Mutating a nanobody against a fungal cupin

A phenylalanine in a target loop, the second of an adjacent pair, sat at the heart of this site, met by several binder residues at once. The target was a cupin type-2 domain-containing protein from leotiomyceta, possibly just one domain of it. All structures and binding effects here were computed, not measured, and may be mistaken.

Target sequence: MILLMKNLTMTTNHTNDPAASPSPLRRIVTGHSSTGKAIVTNDDVLCPVNFFDPSSLASSTDFGLTLLFRSEAEASSTDDSKTIASPASISISNTVPFRDPYKTAMQIVEPGHVNWRLLDLPPHSTAPLHRTTSVDLGVVLKGEVVLELDDGVERILKEHDSIVQRGTIHAWHNRTDSSVRMMFIILPSDAVISHDGQALDDVGIEV

Starting nanobody, numbered sequentially along the chain: QVQLVESGGGLVQPGRSLRLSCAASGYTIKYKLMAWYRQAPGKQRELVASILNPAMTSYADSVKGRFTISRDNGKNTVYLQMNSLKPEDTAVYYCNVPWEDYWGQGTQVTVSS

Here is the predicted structure of the unmutated complex.
Amino acid sequence: MILLMKNLTMTTNHTNDPAASPSPLRRIVTGHSSTGKAIVTNDDVLCPVNFFDPSSLASSTDFGLTLLFRSEAEASSTDDSKTIASPASISISNTVPFRDPYKTAMQIVEPGHVNWRLLDLPPHSTAPLHRTTSVDLGVVLKGEVVLELDDGVERILKEHDSIVQRGTIHAWHNRTDSSVRMMFIILPSDAVISHDGQALDDVGIEV
Amino acid sequence: QVQLVESGGGLVQPGRSLRLSCAASGYTIKYKLMAWYRQAPGKQRELVASILNPAMTSYADSVKGRFTISRDNGKNTVYLQMNSLKPEDTAVYYCNVPWEDYWGQGTQVTVSS
């Protein structure tokens, strides 16, 4: 009895792990009734998902991902999905029913689709250098994060600071003892063409 | 057409090792999160390990220190090195892209004396 209580006490006190998961967030989606009236179609509280295991919710030590919106295109023909579209082309339909992307499989950048997501970075963590063929519109909602570009260029972004990521290689560092929450709207783009004619496609730094 | 093909499963004695491979075709795994899941009979499928790059990996508590996920982007292949195997590791092991709906057919691992 006493040894179990001792071990229990030491276990509960030895970590400085925050007691709470990344906070949930509310999302409202509007649409139209069959008679064209404006209505609320979704009013949800979404818990961040573990980026490395989407079947689980994020803990205070996980990278959290919350998928809020993914655009839909109008259906045209039965095999229209096989037609080659430009990666940067975007068609957004308000007549196709909303398909909730939360907890679904989704690529980070999908040709022809816009997505809207929140990212939670745990304390003392890094999302390492990478590049996507996209324009990423971001804002820091909570905490302080460091942007790293090429050649060791760094910028500190504080709560409510914004970023326009124009297909540039980058990393995010949370060097603080608190979590960071960022919002991103991701728009697919063509690859940047360097002055020597090379496409700057999707890359990461291989370690 | 995307295919993930697992190999390297089999019957082994407790304490031995196996190395699983997952070869992808029709999908470039470079810079994508890749994972191994497993499902024992009558149990829910569970994450075993996932990897974005060598510095960003995640492991189920039950396999930490015994299993190692790795990748070779040049071969478009993901690996799971499984050391110190236990009877509890008996399952079908699936290669998966966690943020896509791409799954392999699975490879059976049986740990039995």

That phenylalanine was target F52. Binder L33, M56 and S58 lay against it, and S50 hydrogen-bonded to its backbone. Framework residues Y37 and L47 met target D53, while CDR3 reached from target F51 to Q107. Each round mutated the running best, initially this nanobody.

Round 1 made W99->V in CDR3, and predicted binding was far weaker. The tryptophan had rested against target F51, P54, L65 and L67, with hydrogen bonds to the backbones of F51 and M106. The variant could not be placed reliably. Valine probably left much of this hydrophobic patch uncovered, and its side chain cannot donate a hydrogen bond.

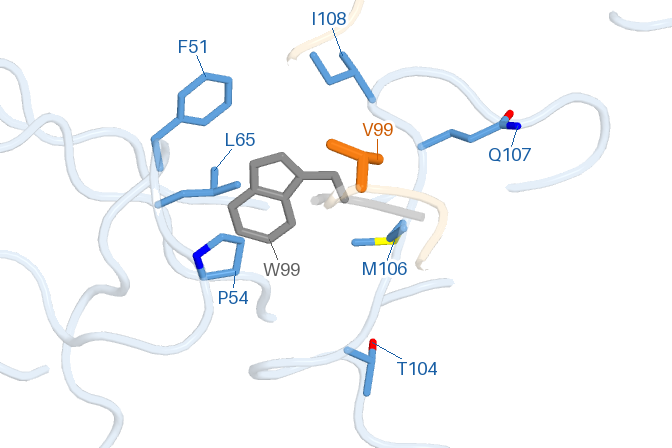
Binder W99->V overlaid on the earlier pose near target F51, P54 and L65, with the old side chain gray, the new one orange and target residues blue. In every panel, a dashed line is a polar contact in that particular model; only those that persist from model to model count as bonds in the text.

Round 2 combined L52->G and S58->F in CDR2 with E100->Y in CDR3, giving a much poorer predicted binder. L52 had grazed target F51 and F52, S58 had lain against F52, and E100 had hydrogen-bonded to Q107. No dependable pose emerged, so crowding at F52 or the missing glutamate remained only possible explanations.

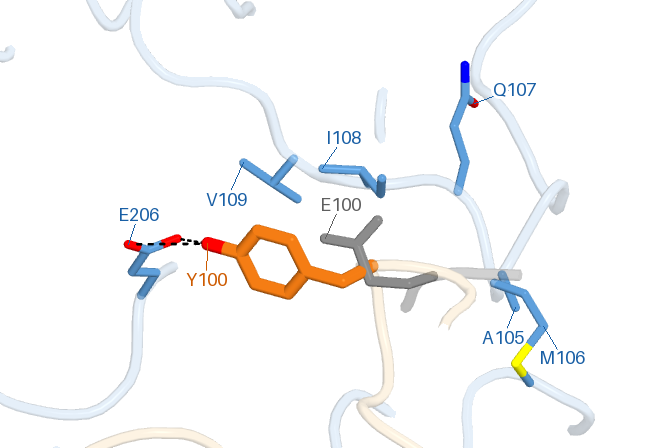
Binder E100->Y near target A105, M106 and Q107.

With Y27->K in CDR1, round 3 left predicted affinity about the same. The tyrosine had only brushed target Q107, and the lysine found no lasting partner. This peripheral ring apparently contributed little, and the running best stayed as it was.

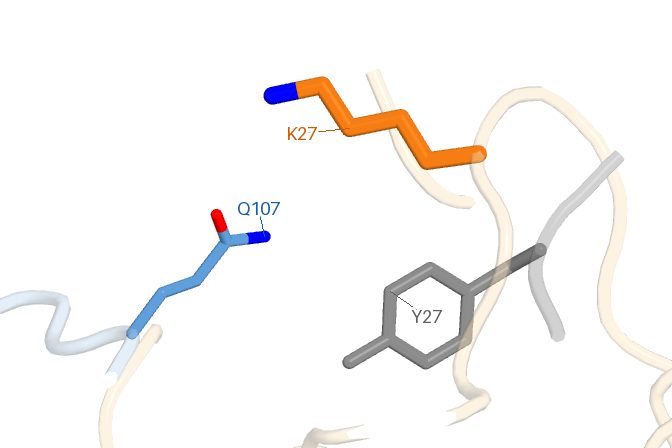
Binder Y27->K near target Q107.

Round 4 tried Y31->G, also in CDR1, and the score hardly moved. The tyrosine had covered target D202, V203 and G204, whereas glycine just skimmed G204 and I205. Those ring contacts seemed dispensable, a reminder that a visible contact need not add much. The mutation was not kept.

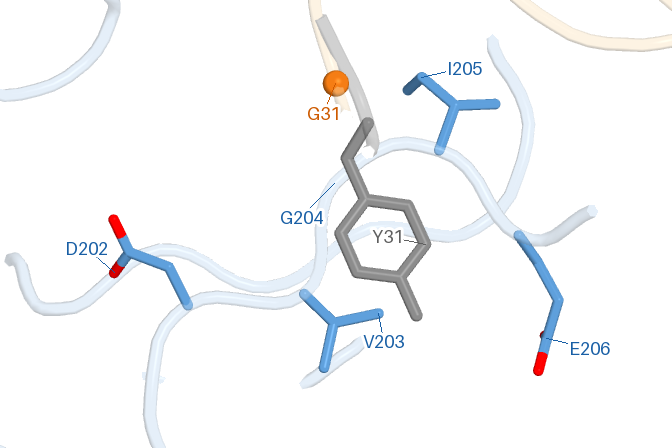
Binder Y31->G beside target D202 through E206.

Y31->W, W99->V and E100->F came together in round 5, and the variant was far less likely to bind, by the model. It had no trustworthy pose. W99->V had produced such a drop by itself, so little could be learned about the larger ring at binder position 31 or the loss of E100's bond to target Q107.

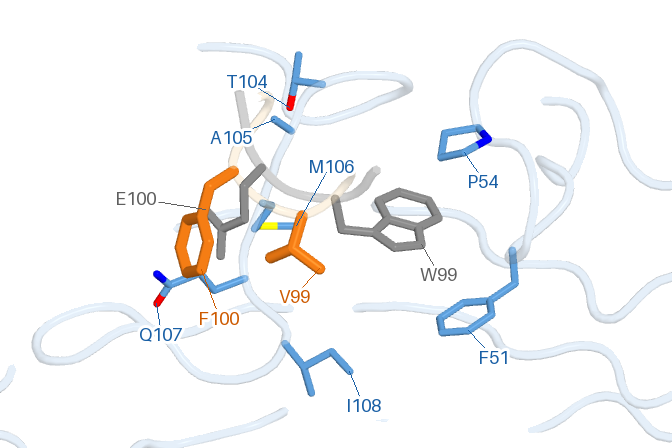
Binder W99->V and E100->F overlaid on the earlier pose near target F51, P54 and Q107.

Round 6 tested Y31->R, and predicted binding was essentially unchanged. The arginine formed a salt bridge with target D202 and touched V207, while binder M56 lost contact with target F63. Exposed charge pairs often gain little over contact with water. Tyrosine, glycine and arginine fared alike here, suggesting a permissive position, and the starting design remained the running best.

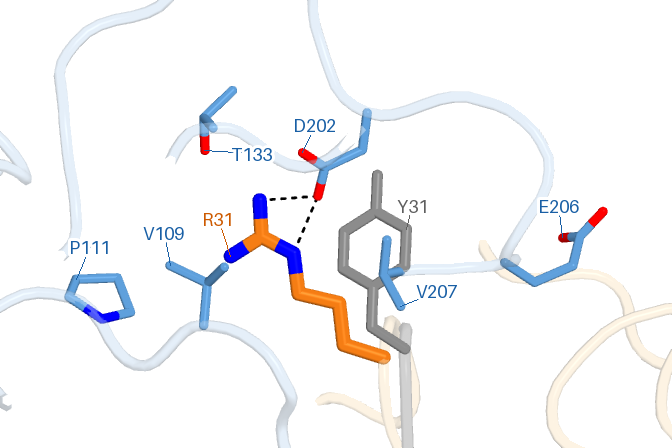
Binder Y31->R near target D202 and V207, with the old binder overlaid on the new pose.

In round 7, K30->W and L33->V in CDR1, together with W99->F, made predicted affinity much lower. K30 had lacked a regular partner, while L33 had leaned on target F51 and F52. Phenylalanine kept a ring at position 99 but lacked the indole NH that could bond to the backbone of target F51. That may have mattered, but the pose was uncertain and no mutation was isolated.

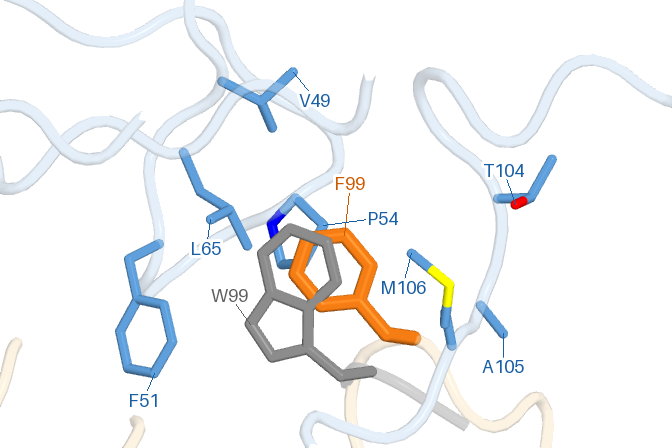
Binder W99->F overlaid on the earlier pose near target F51, P54 and L65.

Round 8 introduced P54->F in the binder's CDR2, which was inferior by the score. The proline had made no consistent contact. The new ring reached target I205 and E206, but the pose shifted: binder W99 lost its packing on target F51 and its backbone bond to M106, and binder E100 lost its bond to Q107. Contacts at the edge seem to have come at the expense of central ones.

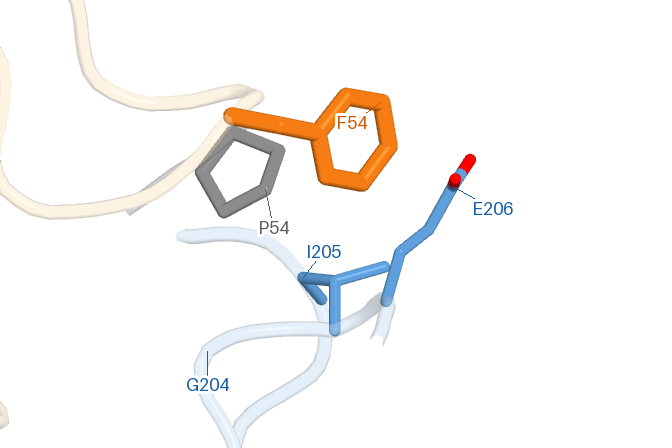
Binder P54->F near target G204, I205 and E206, with the old binder overlaid on the new pose.

Predicted binding after K30->H, in round 9, was weaker. The lysine had held no stable contact, and histidine barely reached target Q107. The nanobody nevertheless moved, drawing Y31 away from target V203 and G204, and M56 away from target F63. The contacts did not explain why this substitution should shift the pose.

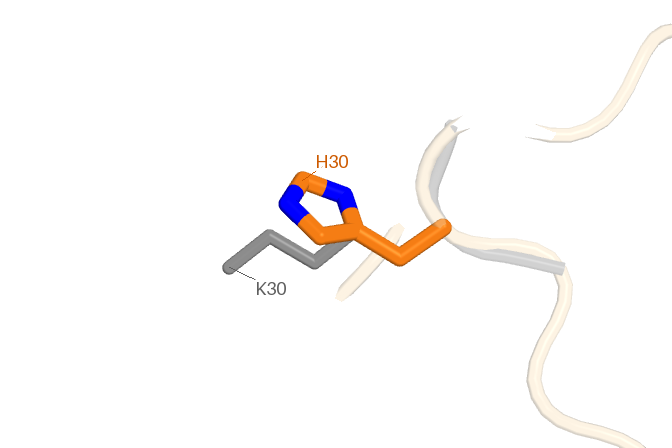
Binder K30->H, with the old binder overlaid on the new pose and no target residue near enough to draw.

Round 10 brought Y27->F, M56->Y and Y102->P, one in each CDR, and the result was far inferior by the score. Both tyrosines had lightly touched target Q107, while M56 had nestled against F52, F63 and P128. No convincing pose was found. A hydroxyl among those nonpolar residues or a proline constraining CDR3 could each have been responsible.

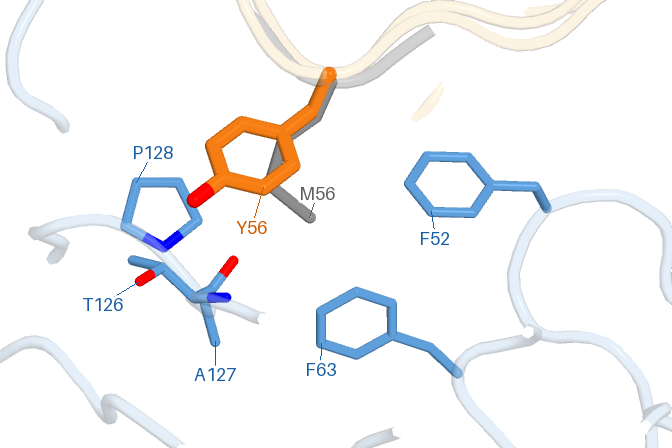
Binder M56->Y overlaid on the earlier pose near target F52, F63 and P128.

Round 11 made M56->F in CDR2, and predicted affinity was higher. The phenylalanine kept methionine's contacts with target F52, F63 and P128 and added F51. A rigid, nonpolar ring plausibly fitted this aromatic cluster better than a flexible chain did. Binder W99 also gained packing on target V49 and M106, though it lost its backbone bond to M106. This variant became the running best.

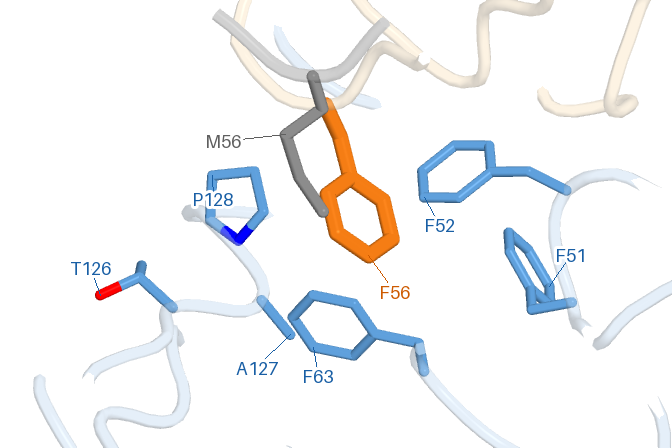
Binder M56->F among target F51, F52, F63 and P128.

L33->V, alone in round 12, gave a predicted binder comparable to the running best. Valine touched target F51 and F52 just as leucine had, so a shorter aliphatic side chain appeared sufficient. That made it a less likely cause of the drop in round 7. Leucine was retained.

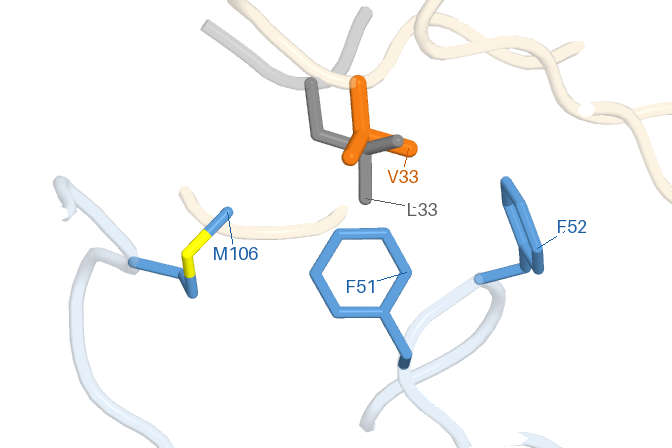
Binder L33->V beside target F51 and F52.

Round 13 tried P98->A in CDR3, and the variant was about as likely to bind, by the model. Alanine preserved proline's contact with target P54, and binder W99 traded its packing on target M106 for a backbone hydrogen bond. A small nonpolar group seemed enough here, even without proline's rigidity. The running best did not change.

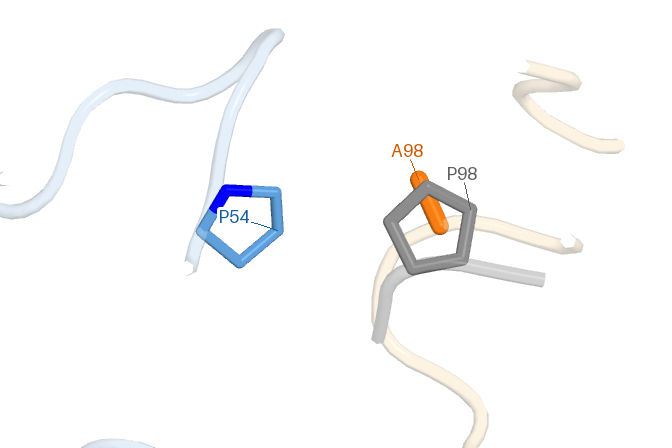
Binder P98->A beside target P54.

Round 14 combined Y31->G with N53->I and A55->S in CDR2, and predicted binding was stronger. Glycine gave up the tyrosine's hydrogen bond to the target D202 backbone and its packing along that loop. Isoleucine lost asparagine's bond to the target G204 backbone, but kept contact with G204 and I205 and also reached P128. Serine touched P128 more lightly than alanine had.

A hydrophobic side chain between target P128 and I205 was a plausible source of the gain, particularly as Y31->G had been neutral in an earlier background. Still, the round did not separate the mutations, and all three entered the running best.

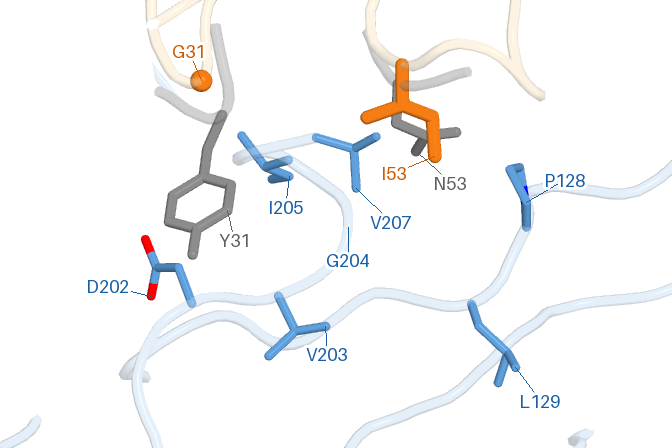
Binder N53->I and Y31->G near target P128, D202, G204 and I205.

I53->E, F56->Y and E100->Y made up round 15, and predicted affinity was far lower. The variant had no reliable pose. Glutamate put a charge where I53 had met target P128 and I205, and tyrosine added a hydroxyl where F56 had met the aromatic cluster. E100 had by then only grazed target A105. Polar groups on nonpolar surfaces could explain the loss, although no individual mutation could be blamed.

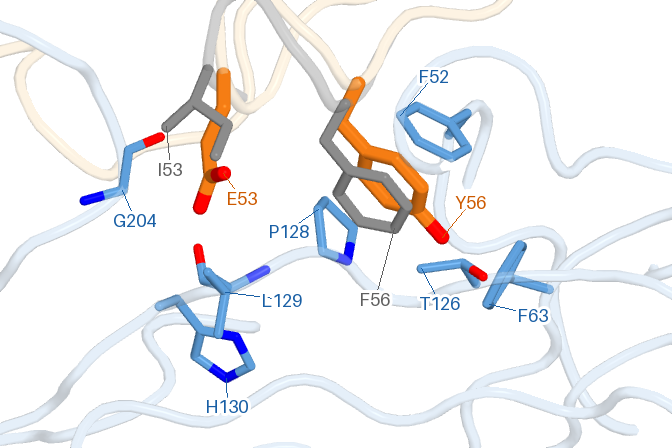
Binder F56->Y and I53->E near target F52, F63, P128 and G204.

Round 16 applied W99->V to the running best, yielding a poorer predicted binder. Valine touched target P54, T104, A105 and M106, but lacked tryptophan's packing on V49, F51 and L65 and its hydrogen bonds to the F51 and A105 backbones. Unlike in round 1, a pose survived, perhaps supported by the altered CDR2. Tryptophan was kept.

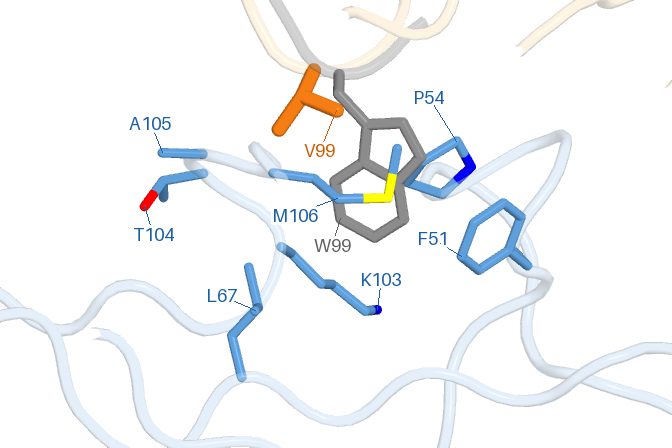
Binder W99->V near target F51, P54, T104 and M106.

The best design overall came from round 14 and carried Y31->G, N53->I, A55->S and M56->F. It was a far better predicted binder than the start, with a confidently modelled interface that included a salt bridge from binder K30 to target E206.

Final sequence: QVQLVESGGGLVQPGRSLRLSCAASGYTIKGKLMAWYRQAPGKQRELVASILIPSFTSYADSVKGRFTISRDNGKNTVYLQMNSLKPEDTAVYYCNVPWEDYWGQGTQVTVSS

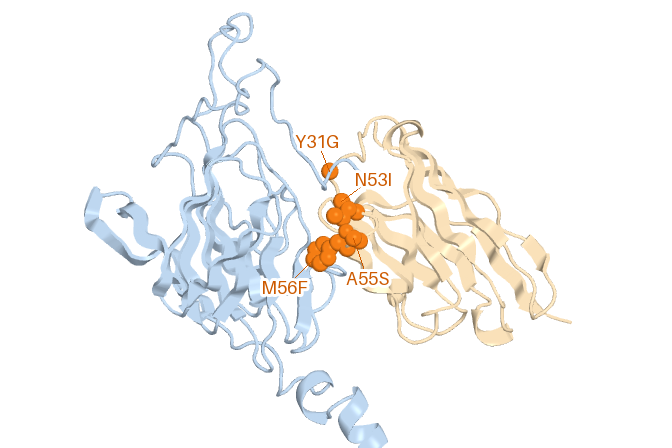
The final complex, with the target pale blue, the binder pale orange and side chains that differ from the start shown as orange spheres.

The predictions favored hydrophobic coverage of target F51, F52 and their neighbors. Binder position 99 did best with tryptophan, spanning target V49, F51, P54 and L65 while bonding to the backbone. Position 56 favored phenylalanine against target F51, F52, F63 and P128, and isoleucine at 53 appeared to suit P128 and I205, on less direct evidence. Binder Y37 and S50 supplied hydrogen bonds to target D53 and the F52 backbone in both the starting and final designs, though neither was tested. Position 33 accepted leucine or valine, 98 accepted proline or alanine, and 27 and 31 tolerated quite different side chains.

The predictions argued against valine at binder position 99, and against phenylalanine at 54 or histidine at 30, both of which shifted the pose. Tyrosine at 56, glutamate at 53 and aromatics at 100 deserved caution, but appeared only alongside other mutations.